Designing a minibinder for a Streptomyces septum formation family protein

The target is a septum formation family protein from Streptomyces pratens, possibly just one domain of it.

Target sequence: AKDGAKKVARQRSVFSLDIGDCYNPNGKAEGEAFAVEIVPCDEAHEGQVVGEFAIDEGKQYPGDDGVAAIADDRCPVEAQKYALDAWALPQGVELYYYTPTKESWATGDRAVSCTYTAEKGTFKGSLDTAKSLEPEQSTYLKGSNAVYEALWANQPEKDTVEDDLAGYKAQAKAVAAALDAHVKGLDGIEGTEVGKLHATLTKAAGNWKKAANAADADAFY

Starting binder: MKDIRVSATSKRRLRIQLAFVAAHYPELAPEVREILRRLDRGELTIDEMLEYMEWLREEVQELRARR

In silico complex, binder last:
């Protein structure tokens, strides 16, 4: 009874979601929704909004699958800007997104909300790790996230390396460049563990440079 | 109303995770490189992809616990 009244009082339109909002869905499964329960992030919650962007490519609704494809392309990068260390995410969370329907698009809706949401159970606390990290940890994660972004931004056009060796090599070149920058970002940081990481990343950059110059698919690996 | 969907790009996500791990975790690099080779040649089933994603998460968590 008290929980039900509290839940109703915390309802927020899915059109008003903001980055950082911790929430509980009002139902299960994928589908359509118009509201969620916003809760304080220090209380147990099922999900958190970790990214947001607007679809601004044309006037025509891209279709349900079209908006999903756009969200699949953009939300991983947007989420990583907020939750810098994807490997520290609570067990069982997955990337979910709220996208326009044909009906909401007709009213002007272009917004995509990217969320990490637990399929079962809840978690506590905000996933916004950038605010709580020491400068050295932040430098490392931003550098490694740039490698992640290079991978996402430079996807080969075809599904196999044999069909698109040039695309795979172009991605490898971008990854190698991101690794070089990552290594440079670590240059002022002292310590045995940082030295090991510096060496590891330098070797990896070399390996990706070799892949970028491979003569055929076998040499790429 | 808005649509709610879970991300569905399993092959793309697995490939990105494998490549990231190969660059950052040398302990796993040889195994990860071989999985990447098979993935990039279309040799993995959906079930194998899901199994490798779970394996990779477990291995990375174990290595991070040592650091």

All structures and binding outcomes here are computed, and none has been checked by experiment.

The first design makes the swap R37A in the starting binder, which serves as the template. Arg37, in the binder's second helix, lies against the target's Tyr221. The prediction flags a possible affinity loss. No reliable placement emerges, perhaps because alanine is too short to reach the ring, and the template stays.

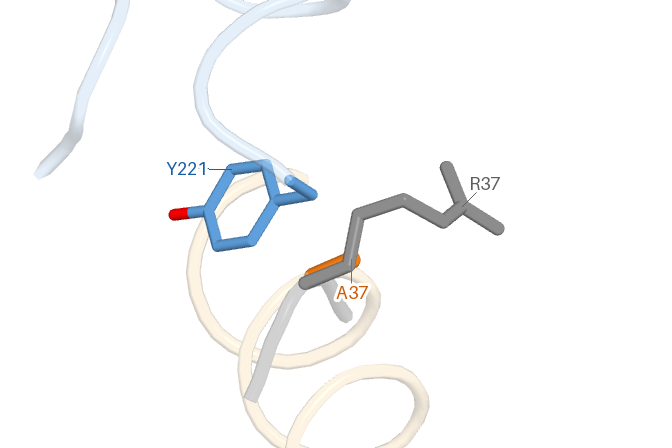
R37A near the target's Tyr221, overlaid on the template's pose, with the old side chain gray, the new one orange and target residues blue. Each close-up shows one of several predicted models, with close polar atoms joined by dashes; the text follows the consensus of the predictions, so the two can differ.

R5K changes a residue on the binder's strand that forms a salt bridge with the target's Asp65 and touches Ala68 and Tyr97. The swap is predicted to be a non-event for binding. Lysine keeps the Ala68 contact and the backbone hydrogen bond to Tyr97 but drops the salt bridge, suggesting that strand pairing matters more here. The template is unchanged.

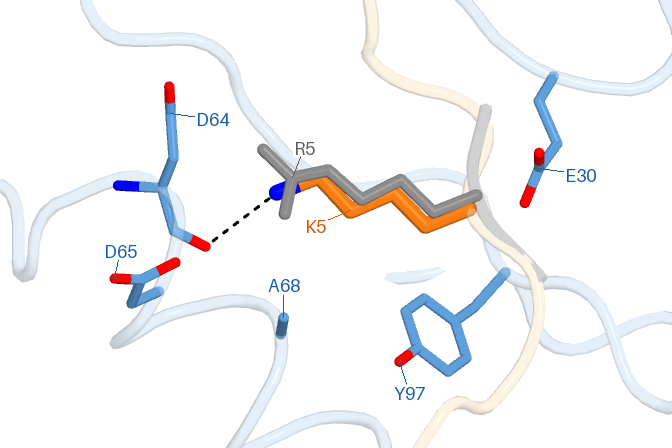
R5K with the target's Asp65, Ala68 and Tyr97.

The next design pairs I4A with R41E. Ile4 rests on the target's Ala33 and Tyr98, while Arg41 forms salt bridges with its Glu162 and Asp218. Under these swaps, the interface is expected to weaken. The binding mode becomes uncertain; lost hydrophobic bulk or repulsion between acids could be responsible.

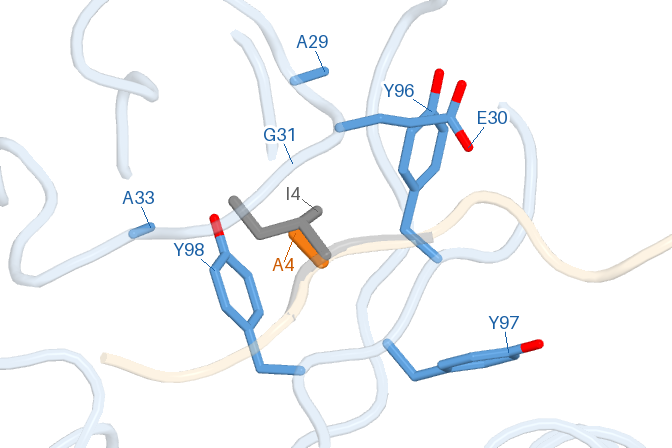
I4A with the target's Gly31, Ala33 and Tyr98.

K11E replaces a first-helix lysine that hydrogen-bonds to the backbone of the target's Asp159. When it is modeled, the complex is destabilized and has no dependable arrangement. Glutamate cannot donate that bond, and it probably brings negative charge close to the aspartate.

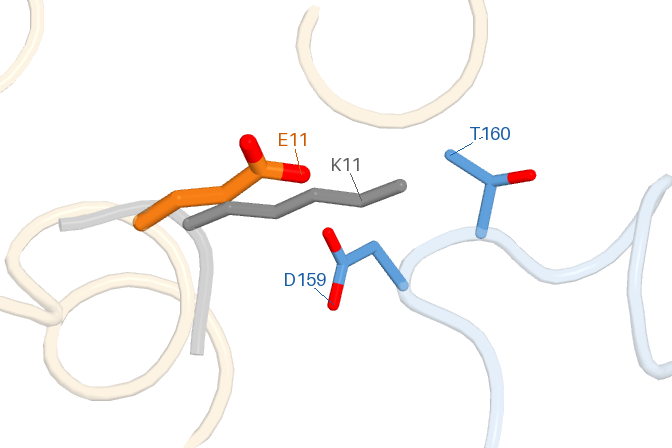
K11E with the target's Asp159 and Thr160.

A19L comes with R33Q. Ala19 sits against the target's Leu151 and Trp208, whereas Arg33 only grazes its Asn207 and Tyr221. The pair is flagged for a possible drop in predicted affinity, with no clear bound position. Leucine may crowd a space suited to alanine, though neither swap is tested alone.

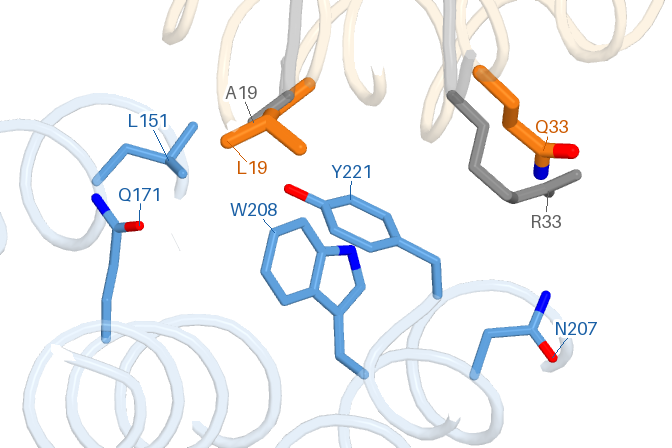
A19L and R33Q with the target's Leu151, Asn207, Trp208 and Tyr221.

M1F and I16E alter separate patches. Met1 lies along the target's Glu32, Ala33 and Phe34, and Ile16 nestles among its Tyr148, Leu151 and Trp152. Together they are a predicted loss for binding, and the binder's placement is unresolved. Burying a charge among hydrophobic side chains is a plausible cause, but Phe1 may contribute.

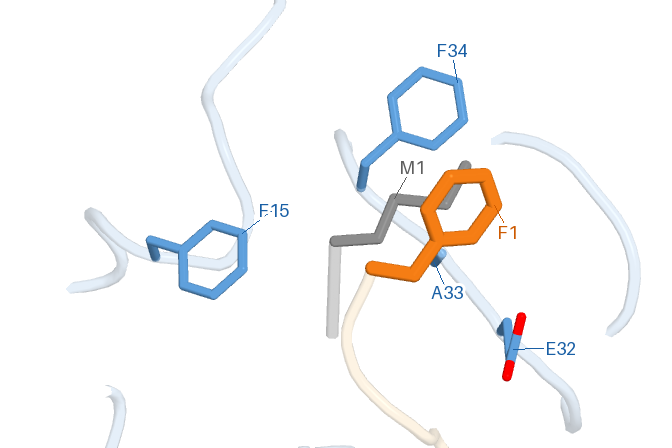
M1F with the target's Phe15, Glu32, Ala33 and Phe34.

Another design combines K2I and A23L. Lys2 forms a salt bridge with the target's Asp109 and hydrogen-bonds to its Ala111 backbone; Ala23 touches its Leu179. The computed interface becomes weaker, without a trustworthy pose. Isoleucine lacks the amine for those bonds, and leucine may be too large at position 23.

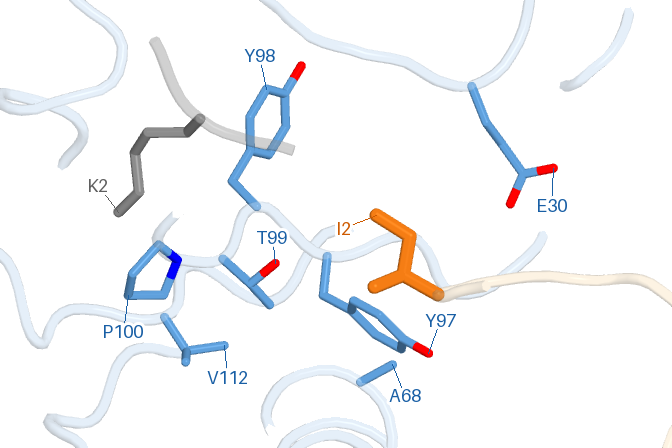
K2I overlaid on the template's pose, with the target's Tyr98, Thr99, Pro100 and Val112.

R41Y on its own replaces the arginine that bridges the target's Glu162 and Asp218. The modeled complex is destabilized, and its geometry is uncertain. Both tyrosine and the earlier glutamate remove the positive charge, which this acidic patch appears to need. The starting binder remains the template.

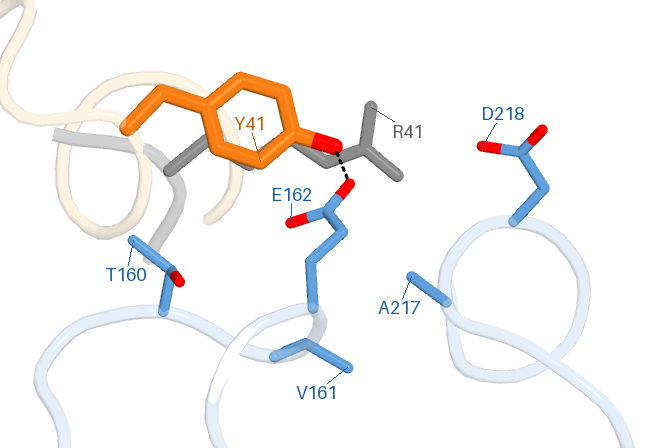
R41Y with the target's Glu162, Ala217 and Asp218.

Q17N shortens a first-helix residue that has no consistent contact with the target. The prediction flags a possible affinity gain. Asn17 meets the target's Trp87, and the binder's Ser7 gains a hydrogen bond to the target's Tyr97. The shorter amide may fit more easily, although these modest shifts do not fully explain the result. This design becomes the template.

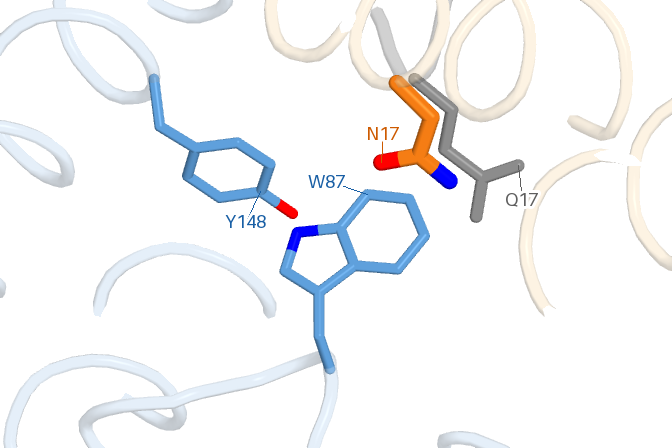
Q17N with the target's Trp87 and Tyr148.

T9H is paired with H24Y. Thr9, in a binder loop, touches the target's Asp72, and His24 contacts its Ser144 and Leu201. The pair is a predicted gain for binding. His9 adds a hydrogen bond to Asp72. Tyr24 extends its reach to the target's Tyr140, Val147 and Leu179 and hydrogen-bonds to His182, apparently filling a largely hydrophobic pocket with a polar partner for its hydroxyl. Either swap could help, and both enter the template.

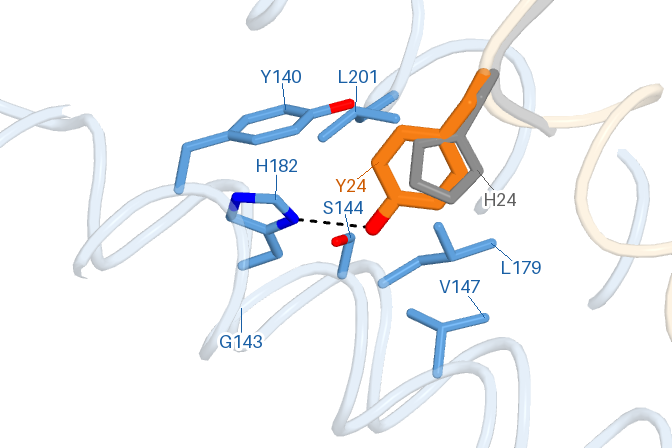
H24Y with the target's Tyr140, Ser144, Val147, Leu179, His182 and Leu201.

Y24F removes that hydroxyl, while L56A trims a third-helix leucine resting on the target's Trp87. Under these swaps, the interface is expected to become much weaker. Phe24 loses the bond to the target's His182 and the contacts with Tyr140 and Leu179, and Ala56 only skims Trp87. The hydroxyl may anchor the ring, but its effect cannot be separated from the leucine's. Neither swap is kept.

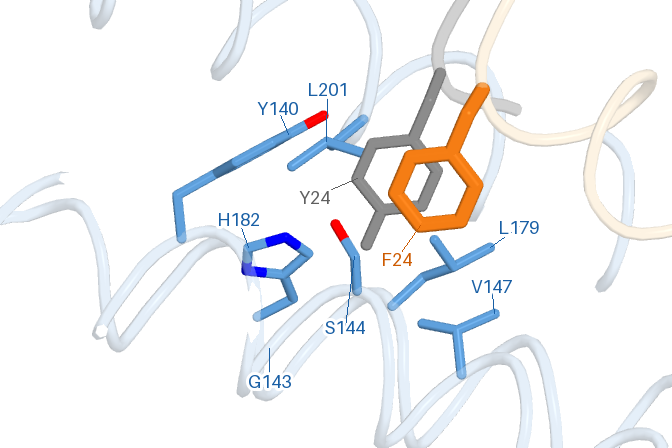
Y24F with the target's Tyr140, Val147, Leu179, His182 and Leu201.

R15S replaces an arginine that lies against the target's Tyr168 and hydrogen-bonds to its Gln171. In the model, the complex is strongly destabilized and no convincing placement is found. Serine is probably too short for either role.

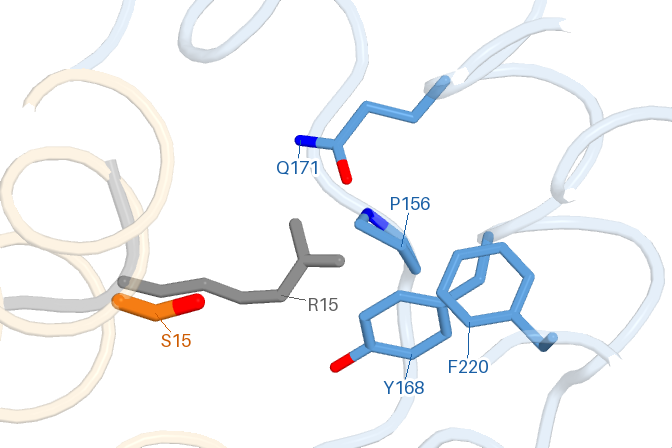
R15S with the target's Pro156, Tyr168, Gln171 and Phe220.

S7L comes with R57E. Ser7, just past the binder's strand, hydrogen-bonds to the target's Asp72 and the backbone of Leu95; Arg57 brushes the target's surface around Trp87. The prediction flags a large possible affinity gain. Leu7 keeps the backbone bond and fits against the target's Asp72, Pro76, Leu95 and Tyr97. Glu57 settles onto Trp87, while the binder's Asn17, Phe20 and Leu56 lose touch with it. Covering nonpolar surface with leucine is a likely benefit, though the swaps share the credit. Both join the template.

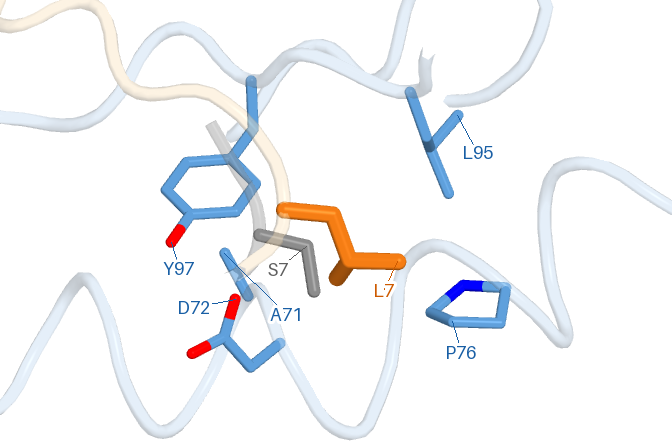
S7L with the target's Asp72, Pro76, Leu95 and Tyr97.

K2Q and R15Y replace Lys2, the partner of the target's Asp109, and Arg15, the partner of its Tyr168 and Gln171. They are predicted to be a large loss for binding, with no well-defined pose. Like the earlier swaps at these positions, each removes a long, positively charged side chain, which may be the common cause.

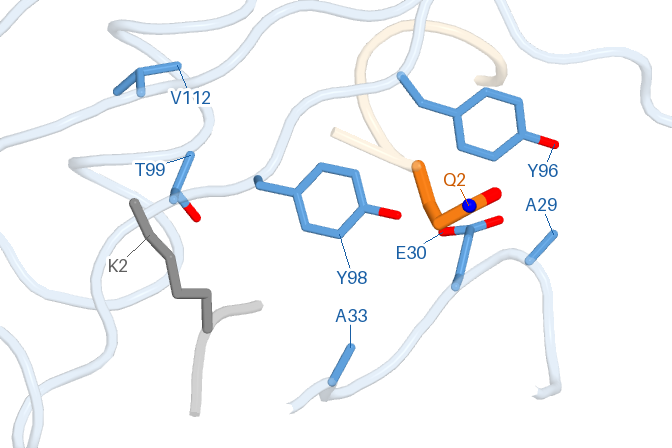
K2Q overlaid on the template's pose, with the target's Ala33, Tyr98, Thr99 and Val112.

F20L is combined with Q61E. Phe20 contacts the target's Ser144 and Tyr148, and Gln61 hydrogen-bonds to its Trp87 backbone. The interface is expected to weaken. Leu20 keeps Tyr148 but trades Ser144 for the target's Val147 and Leu151, while Glu61 finds no lasting partner. Losing the aromatic ring or the amide donor could explain this, and the template stands.

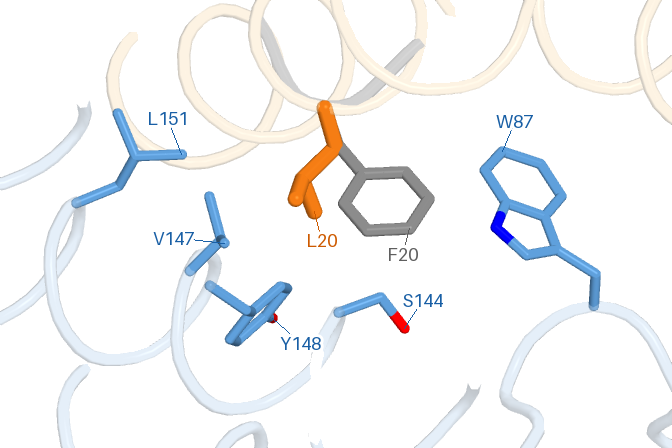
F20L with the target's Ser144, Val147, Tyr148 and Leu151.

A23S and D40T change Ala23, beside the target's Leu179, and Asp40, which hydrogen-bonds to its Val161 backbone and Tyr221. When they are modeled, the complex is greatly destabilized. Ser23 gains a hydrogen bond to the target's Trp208, but Thr40 retains only a contact with Tyr168. The new bond probably cannot offset the lost network, though serine may carry its own cost. Both swaps are dropped.

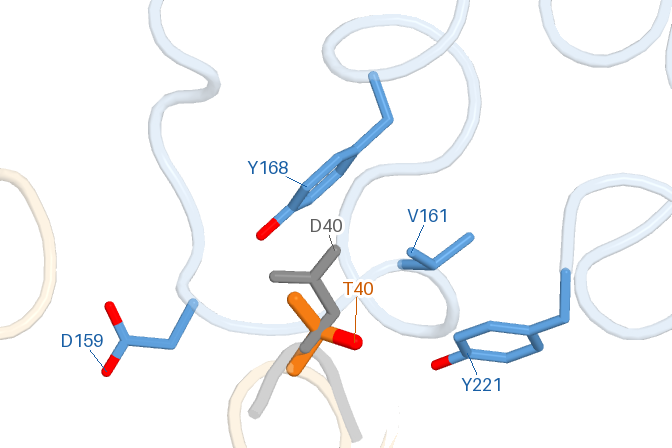
D40T with the target's Asp159, Val161, Tyr168 and Tyr221.

The best design carries S7L, T9H, Q17N, H24Y and R57E. Its interface is confidently modeled, and it is predicted to bind far better than the starting binder.

Final binder: MKDIRVLAHSKRRLRINLAFVAAYYPELAPEVREILRRLDRGELTIDEMLEYMEWLEEEVQELRARR

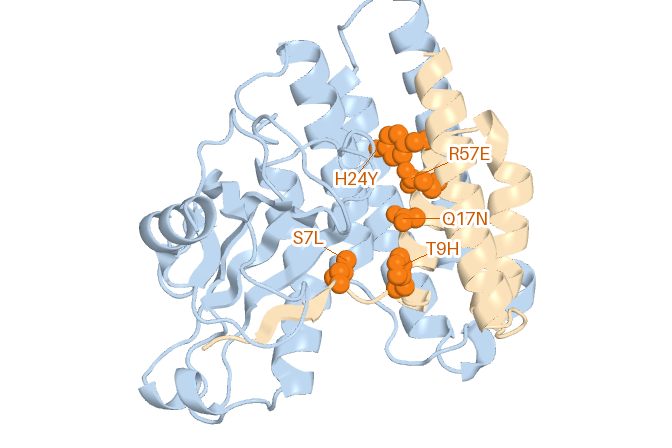
The final complex, with the target pale blue, the binder pale orange and side chains that differ from the start as orange spheres.

The predictions favor a binder whose opening strand pairs with the target's backbone from Leu95 to Thr99, with arginine or lysine at binder position 5 and leucine at 7. Along the first helix, they favor hydrophobic Ile16 and Phe20, small alanines at 19 and 23, asparagine at 17, and Tyr24 reaching the target's His182. On the third helix, Glu57 and Gln61 meet the target's Trp87.

Single swaps give the clearest support for the binder's long, basic Lys11, Arg15, Arg37 and Arg41. Lys2 and Asp40 also look worth keeping, although they, like most of the hydrophobic positions, are tested only in paired swaps. The predictions argue against placing acids beside the target's Asp159, Glu162 or Asp218, burying charge near its Trp152, enlarging the two alanines, or removing side chains that hydrogen-bond to its backbone.